# Side-chain swaps in a minibinder against a DUF2294 family protein

The target is a DUF2294 family protein from a Caldilineaceae bacterium.

Target sequence: MNGHYVNSYVNSSATLATSAPYAGRAPAWQQSRVTQGQLDAVALRCRQVLDESMQRVGSCAVAALNEGVLTLRVEHSLAAAEHQVMRRATGRQLFQHYVEELAEQVYPEFAQQIENILPYAVTYARVKVDCDGDCIVFSFGLRSRVS

Starting binder sequence: MKRRITLEDLDALEEALEKALENGDEFNEDVMDEFFDEFPPDDEAAKEHKELLVFPFKRLRKEDDDIDSKEILEALLDFIEALKARVEFFQRRR

A model of the two together, with the target as the first chain:
């Protein structure tokens, strides 16, 4: 597995030492070990995954890590027709559910891209459509792979 | 997801839903199931599209089983228009 699937050896290495609890989202893992270049790489790779699932040419993706939560914000990602759908409360619920179903199909690949680039394991994933913000926001819970 | 839904499939579904709306029919998930039953049972693409179109609707009904059928049909018609735009975009990118 050419670097994208090295979870077995990197996952077992003691790269993040046991000086702090690895389950905490606030103290141990908001550190300087994640560079902006790594966040940009995550955003690029995850956007490529979304392109294959009939996604949004012209959108851009921005990744940010805050207190153990990685957010991937896909901006300019809602078409005019999708805004029209969401003018109805029922349409907003339907579209949110649609995006949730689509996201469930791609979460394993998102997690793989994140874990290939960042020294973390993904513990949960969720998605929210933000019609007013013209974006789709993914959130990934992260934890250290060290003991 | 191997084969994506086509504009012809969406047009056919849209026509079925418009007919139901015009007739004042009660809409339920069986309309969607009946539409997708027109495809061969081993058509994996049709199964995938059914899951992406039908499952969100079924979740919506579970969350609020009092939703008016007319409102649901209108929301589905709007949603199909959004999907048609997406299919057109994808076809141009191939």
């Amino acid at each position: 597995m050419n670097g994208h699937y090295v979870n077995s050896y990197v996952n077992s290495s003691a790269t993040l030492a046991t000086s702090a609890p690895y389950a905490g989202r606030a103290p141990a893992w908001q550190q300087s070990r994640v560079t902006q270049g790594q966040l940009d790489a995550v955003a690029l790779r995850c956007r490529q995954v979304l392109d294959e699932s009939m996604q949004r040419v012209g959108s851009c993706a921005v990744a940010a890590l805050n207190e153990g939560v990685l957010t991937l914000r896909v901006e300019h990602s809602l078409a005019a027709a999708e805004h029209q759908v969401m003018r109805r409360a029922t349409g907003r619920q339907l579209f949110q559910h649609y995006v949730e179903e689509l996201a469930e199909q791609v979460y394993p690949e998102f997690a793989q891209q994140i874990e290939n680039i960042l020294p973390y394991a993904v513990t949960y994933a969720r998605v929210k459509v933000d019609c007013d913000g013209d974006c789709i926001v993914f959130s990934f819970g992260l934890r250290s792979r060290v003991s | 997801m191997k084969r994506r839904i086509t504009l012809e499939d969406l047009d056919a579904l849209e026509e079925a839903l418009e007919k139901a709306l015009e007739n004042g029919d009660e809409f339920n998930e069986d309309v969607m199931d009946e539409f997708f039953d027109e495809f061969p049972p081993d058509d994996e693409a049709a199964k995938e599209h059914k899951e992406l179109l039908v499952f969100p609707f079924k979740r919506l009904r579970k969350e609020d089983d009092d939703i008016d059928s007319k409102e649901i049909l209108e929301a589905l018609l709007d949603f199909i228009e959004a999907l048609k735009a997406r299919v057109e975009f994808f076809q141009r990118r191939r």

All structures and changes in binding here come from computation, not measurement.

## R4→M and R59→H

Should we expect R4→M with R59→H to leave binding intact, or change it? The prediction is a change for the worse. Binder R4 hydrogen-bonds to the backbone of target E52, while binder R59 hydrogen-bonds to target H97 and forms salt bridges with E100 and E101. The candidate cannot be placed reliably, so lost positive charge is only a plausible cause. The starting design remains our reference, the design to beat.

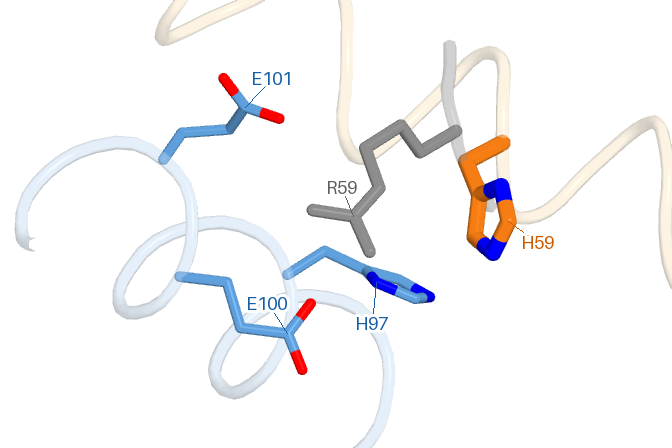
R59→H near target H97, E100 and E101, with the old side chain gray, the new one orange and target residues blue. Dashes in these pictures mark polar contacts in a single prediction; the text counts only contacts that most of the models share.

## L83→P and F89→H

Where does the L83→P, F89→H candidate land relative to the reference? Far below it in predicted binding. From the binder's fourth helix, L83 rests against target Y98 and F89 against target V57. No dependable pose emerges after the swaps. Proline probably disrupts the helix, though the more polar histidine may also contribute.

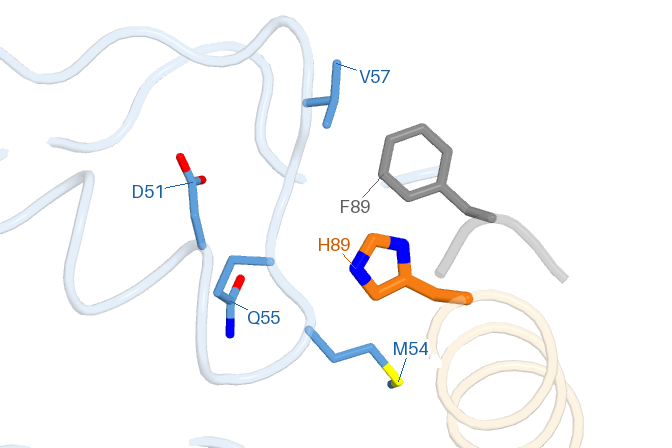
F89→H, laid onto the earlier pose, near target D51, M54, Q55 and V57.

## R3→V and E48→K

Does pairing R3→V with E48→K leave binding unchanged? Yes, it is predicted to be about the same. Neither original residue touches the target steadily. Binder V3 now meets target Q105, and binder E71 gains a salt bridge to target R88, while K48 finds no lasting partner. Added contacts need not bring a gain, and the reference stays.

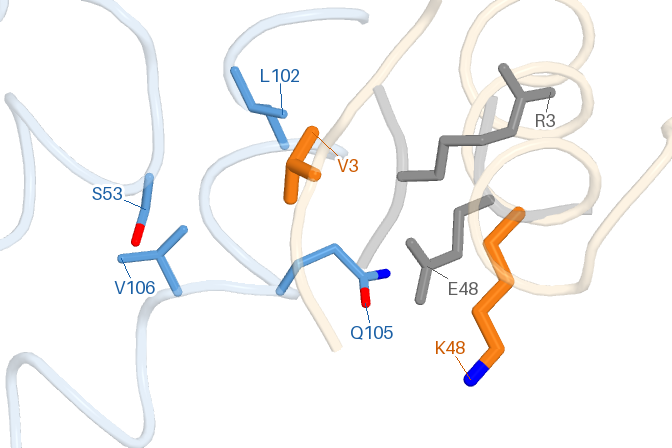
R3→V and E48→K, with the old binder laid onto the new pose, near target S53, L102, Q105 and V106.

## L60→N

Is the L60→N candidate a stronger binder than the reference? No, it is predicted to be weaker. L60, in the binder's third helix, lies against target T90 and Q93. The new pose is uncertain, but a polar amide likely covers this patch less well than leucine does.

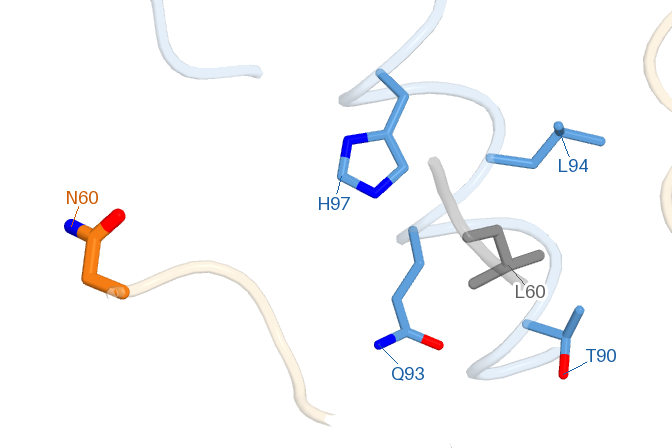
L60→N, laid onto the earlier pose, near target T90, Q93, L94 and H97.

## R59→Y

Would R59→Y strengthen the binder's grip? No, the modelled grip weakens greatly, and no trustworthy pose results. Tyrosine can hydrogen-bond, but it has no positive charge to offer target E100 and E101. This lone swap suggests that arginine's charge and flexible reach matter here.

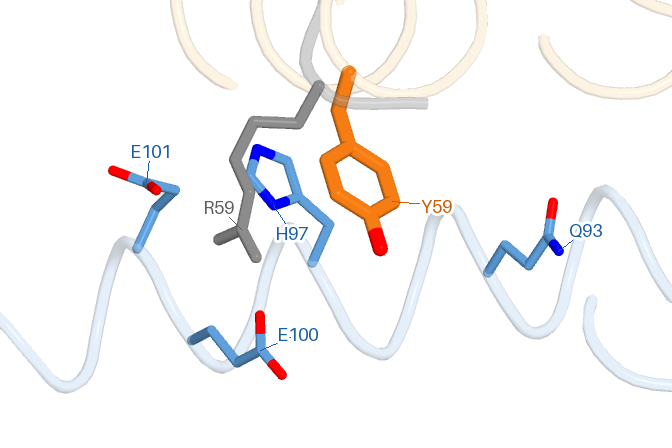
R59→Y beside target Q93, H97, E100 and E101.

## R4→L

Should we expect R4→L to preserve binding, or alter it? It alters predicted binding for the better. This binder loop residue trades its hydrogen bond to the backbone of target E52 for packing against Q55. Leucine may settle there more readily than a long, charged arginine. The candidate becomes the reference.

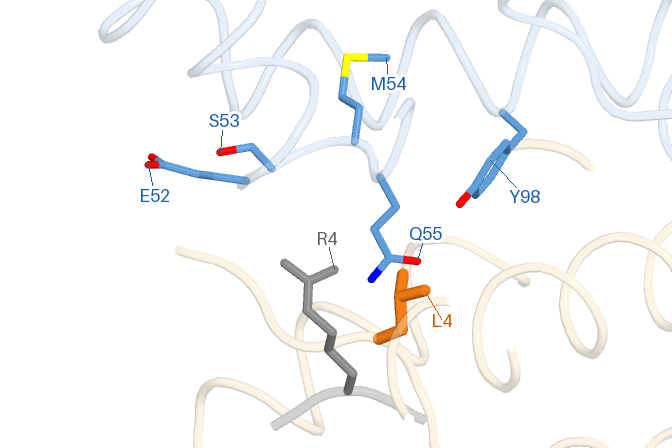
R4→L near target E52, S53, M54, Q55 and Y98.

## P56→A

Where does P56→A fall against the new reference? Below it, by prediction. Binder P56, in the third helix, nestles against target H97, Y98 and E101. Alanine loses E101, although binder L53 picks up target Y98 and binder R86 picks up target Q55. Alanine usually suits helices, yet proline's ring may fill this spot better. P56 stays.

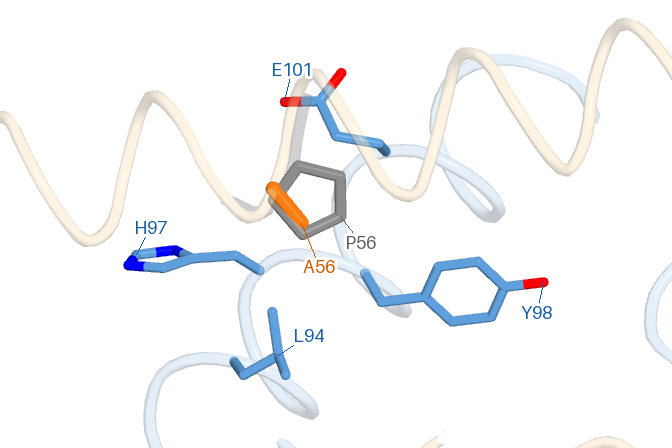
P56→A facing target L94, H97, Y98 and E101.

## L4→M and R59→G

Do L4→M and R59→G leave binding unchanged? No, computed binding drops sharply. Binder M4 keeps the contact with target Q55. G59 manages a backbone hydrogen bond to target H97, but the packing there and the salt bridges to E100 and E101 vanish, making it the likelier cause. Neither swap is kept.

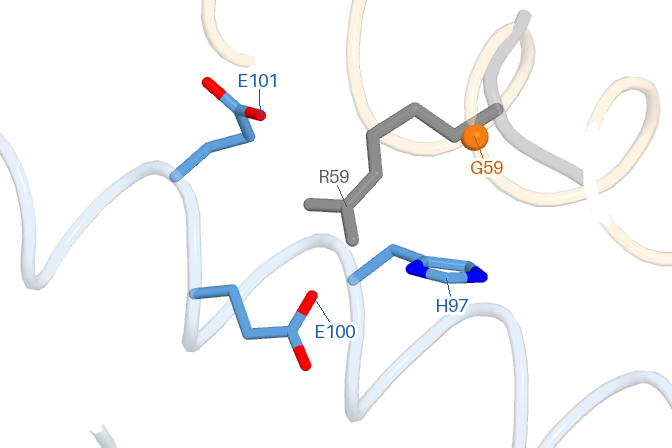
R59→G opposite target H97, E100 and E101.

## A75→V and L83→I

Is the A75→V, L83→I candidate a stronger binder? Yes, it is predicted to be. In the binder's fourth helix, V75 keeps alanine's contact with target T90 and adds L94, while I83 stays on target Y98. Binder R86 gains target Q55, though binder E71 and L76 stop packing against T90 and L94, respectively. Valine's extra bulk may help, but neither swap is tested alone. Both enter the reference.

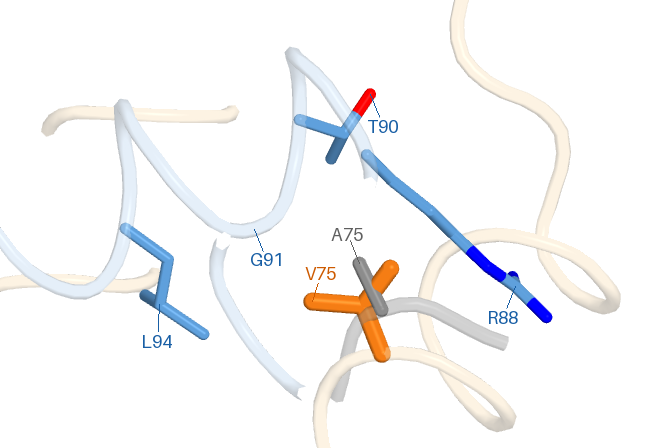
A75→V among target R88, T90, G91 and L94.

## L52→K and R59→Y

Would L52→K with R59→Y tighten the grip? No, the predicted grip is far weaker. Binder L52 sits against target Y98, E101 and L102, whereas lysine only grazes E101 and Q105. Y59 holds none of arginine's contacts, and binder E63 and E71 lose their hydrogen bonds to target H97 and T90. Since R59→Y is very costly alone, lysine's share is unclear. Both are dropped.

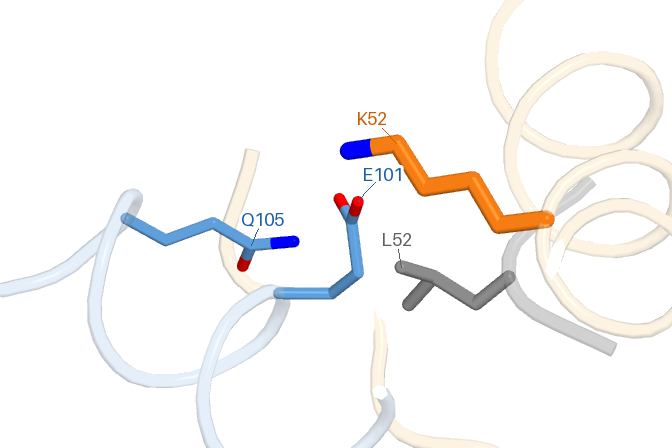
L52→K, with the old binder laid onto the new pose, near target E101 and Q105.

## P56→A, E74→D and F90→M

Should we expect binding to hold steady or shift with P56→A, E74→D and F90→M? It shifts much for the worse in the model. A56 again loses target E101, the shorter D74 scarcely reaches glutamate's salt-bridge partner, target R88, and M90 keeps target Q55 and V57 but loses D51. Binder R59 also loses its hydrogen bond to target H97. New packing by binder L53 and I67 apparently cannot compensate, and the reference stands.

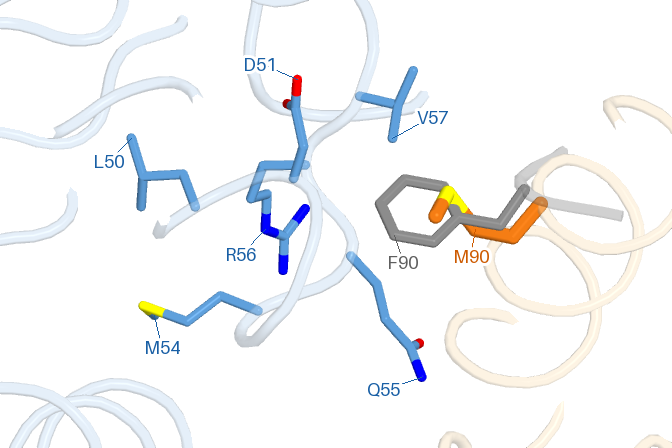
F90→M near target D51, Q55, R56 and V57.

## P56→A and F90→Y

Where does the P56→A, F90→Y candidate land? Below the reference in predicted binding. A56 gives up target E101 as binder L53 gains target Y98. Binder F90 touches target D51, Q55 and V57, but tyrosine retains only Q55. Either loss could matter, and neither swap is kept.

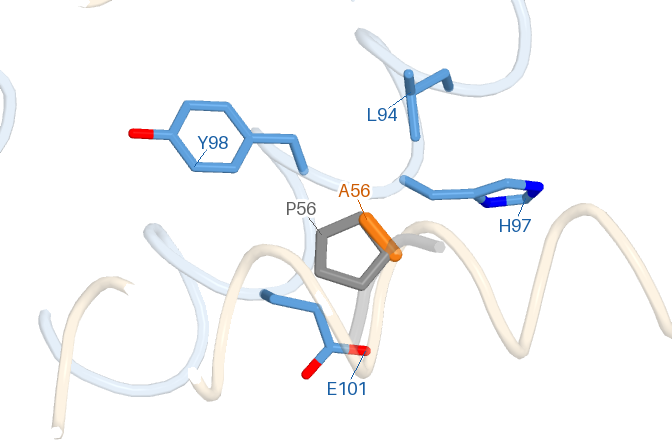
P56→A alongside target L94, H97, Y98 and E101.

## L52→I and F90→Y

Do L52→I and F90→Y leave binding where it is? No, predicted binding goes up. I52 keeps target Y98 and L102 and exchanges E101 for Q105, while Y90 again touches only target Q55. Binder F57 gains target L94, and binder R59 loses its salt bridge to E101. Isoleucine's shape may fit better, but the contacts do not clearly explain the gain. Both swaps join the reference.

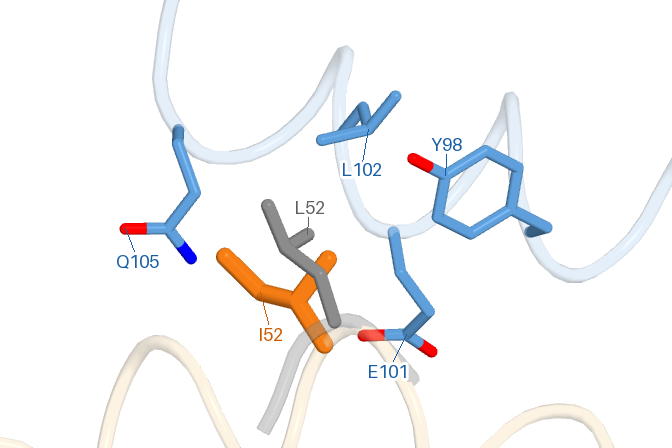
L52→I against target Y98, E101, L102 and Q105.

## F79→L and Y90→F

Is the F79→L, Y90→F candidate stronger than the reference? No, its computed binding is weaker. Like binder F79, leucine touches target L94, F95 and Y98, and F90 regains target V57. Binder I67 gains target T90, while binder F57 loses L94. The smaller leucine may fill the hydrophobic patch less fully despite having the same partners. The reference is unchanged.

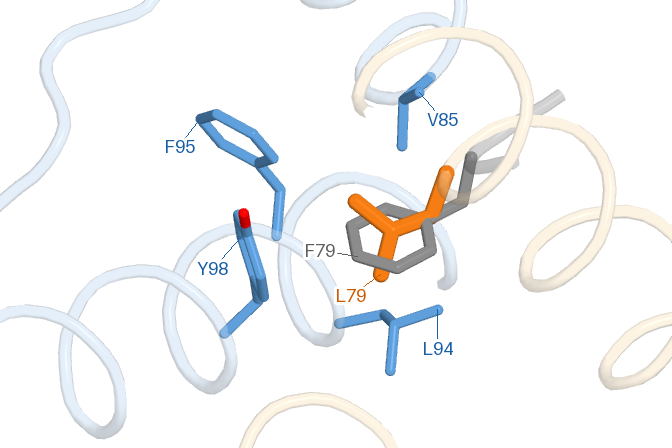
F79→L among target V85, L94, F95 and Y98.

## L60→F, I67→F and D78→E

Would L60→F, I67→F and D78→E strengthen the hold on the target? No, they are predicted to weaken it greatly. F60 keeps target T90 but loses Q93 and L94, and F67, in a binder loop, presses on T90 where isoleucine only brushes it. E78 trades packing against target V85 for a salt bridge to R88, which binder V75 now touches too. The rings may crowd T90, though no swap can be singled out. None is kept.

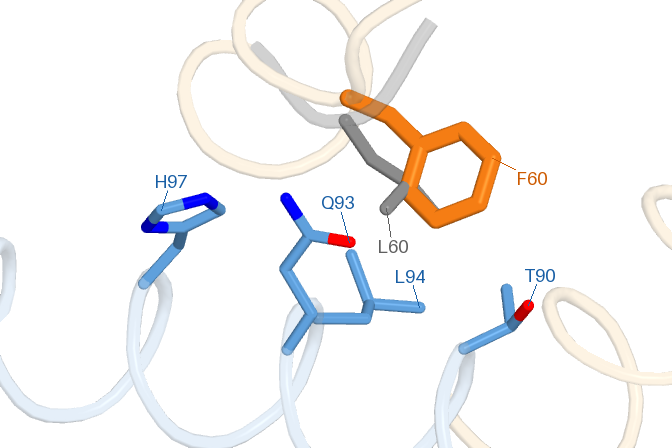
L60→F beside target T90, Q93, L94 and H97.

## F55→N, P56→A and Y90→N

Should we expect F55→N, P56→A and Y90→N to leave binding intact, or change it? The predicted change is for the better. N55 and N90 keep the rings' contacts with target E101 and Q55, respectively, while A56 again loses E101. Binder H49 gains a hydrogen bond to target Y98, R59 recovers its salt bridge to E101, and V75 meets target R88, though R86 stops packing against Q55. These adjustments may offset alanine's cost. All three swaps are carried forward.

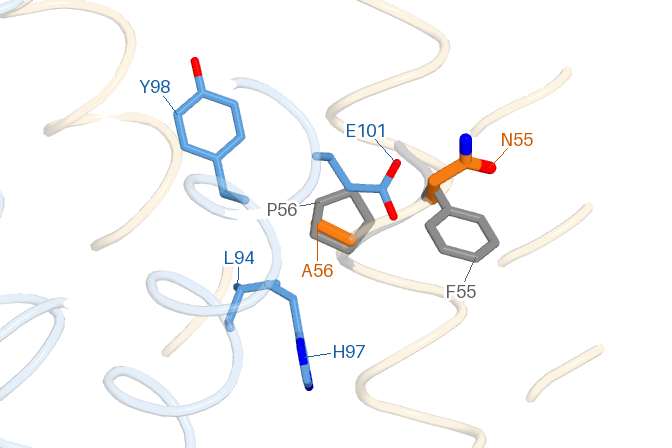
P56→A and F55→N near target L94, H97, Y98 and E101.

## What the target wants from a binder

This last candidate is the best overall, with predicted binding far better than at the start. It carries R4→L, L52→I, F55→N, P56→A, A75→V, L83→I and F90→N.

Final binder sequence: MKRLITLEDLDALEEALEKALENGDEFNEDVMDEFFDEFPPDDEAAKEHKEILVNAFKRLRKEDDDIDSKEILEVLLDFIEAIKARVEFNQRRR

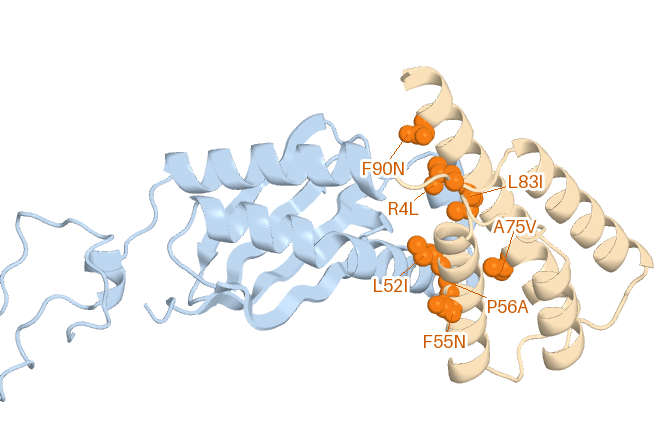
The final complex, with the target pale blue, the binder pale orange and side chains that differ from the start as orange spheres.

The predictions favor hydrophobic cover along the target helix from T90 to L102, supplied by binder I52, L60, V75, F79 and I83. Leucine appears to suit position 60 and an aromatic ring position 79, though the evidence for 52, 75, 79 and 83 comes from combined swaps. In the binder's loop, leucine is preferred to arginine at position 4, beside target Q55.

Around that core, they favor long charged side chains, above all binder R59 facing target H97, E100 and E101. The final model also pairs binder E74, R86 and R93 with target R88, E82 and D51, respectively. Binder positions 55 and 90 need not be aromatic, since both accept asparagine in the final combination.

The predictions argue against replacing R59 or putting asparagine at 60 and, less certainly, against proline at 83, lysine at 52, a shorter acid at 74, or bulky rings at both 60 and 67. Alanine at 56 is unfavorable alone yet belongs to the best design, so a swap is best judged together with those that accompany it.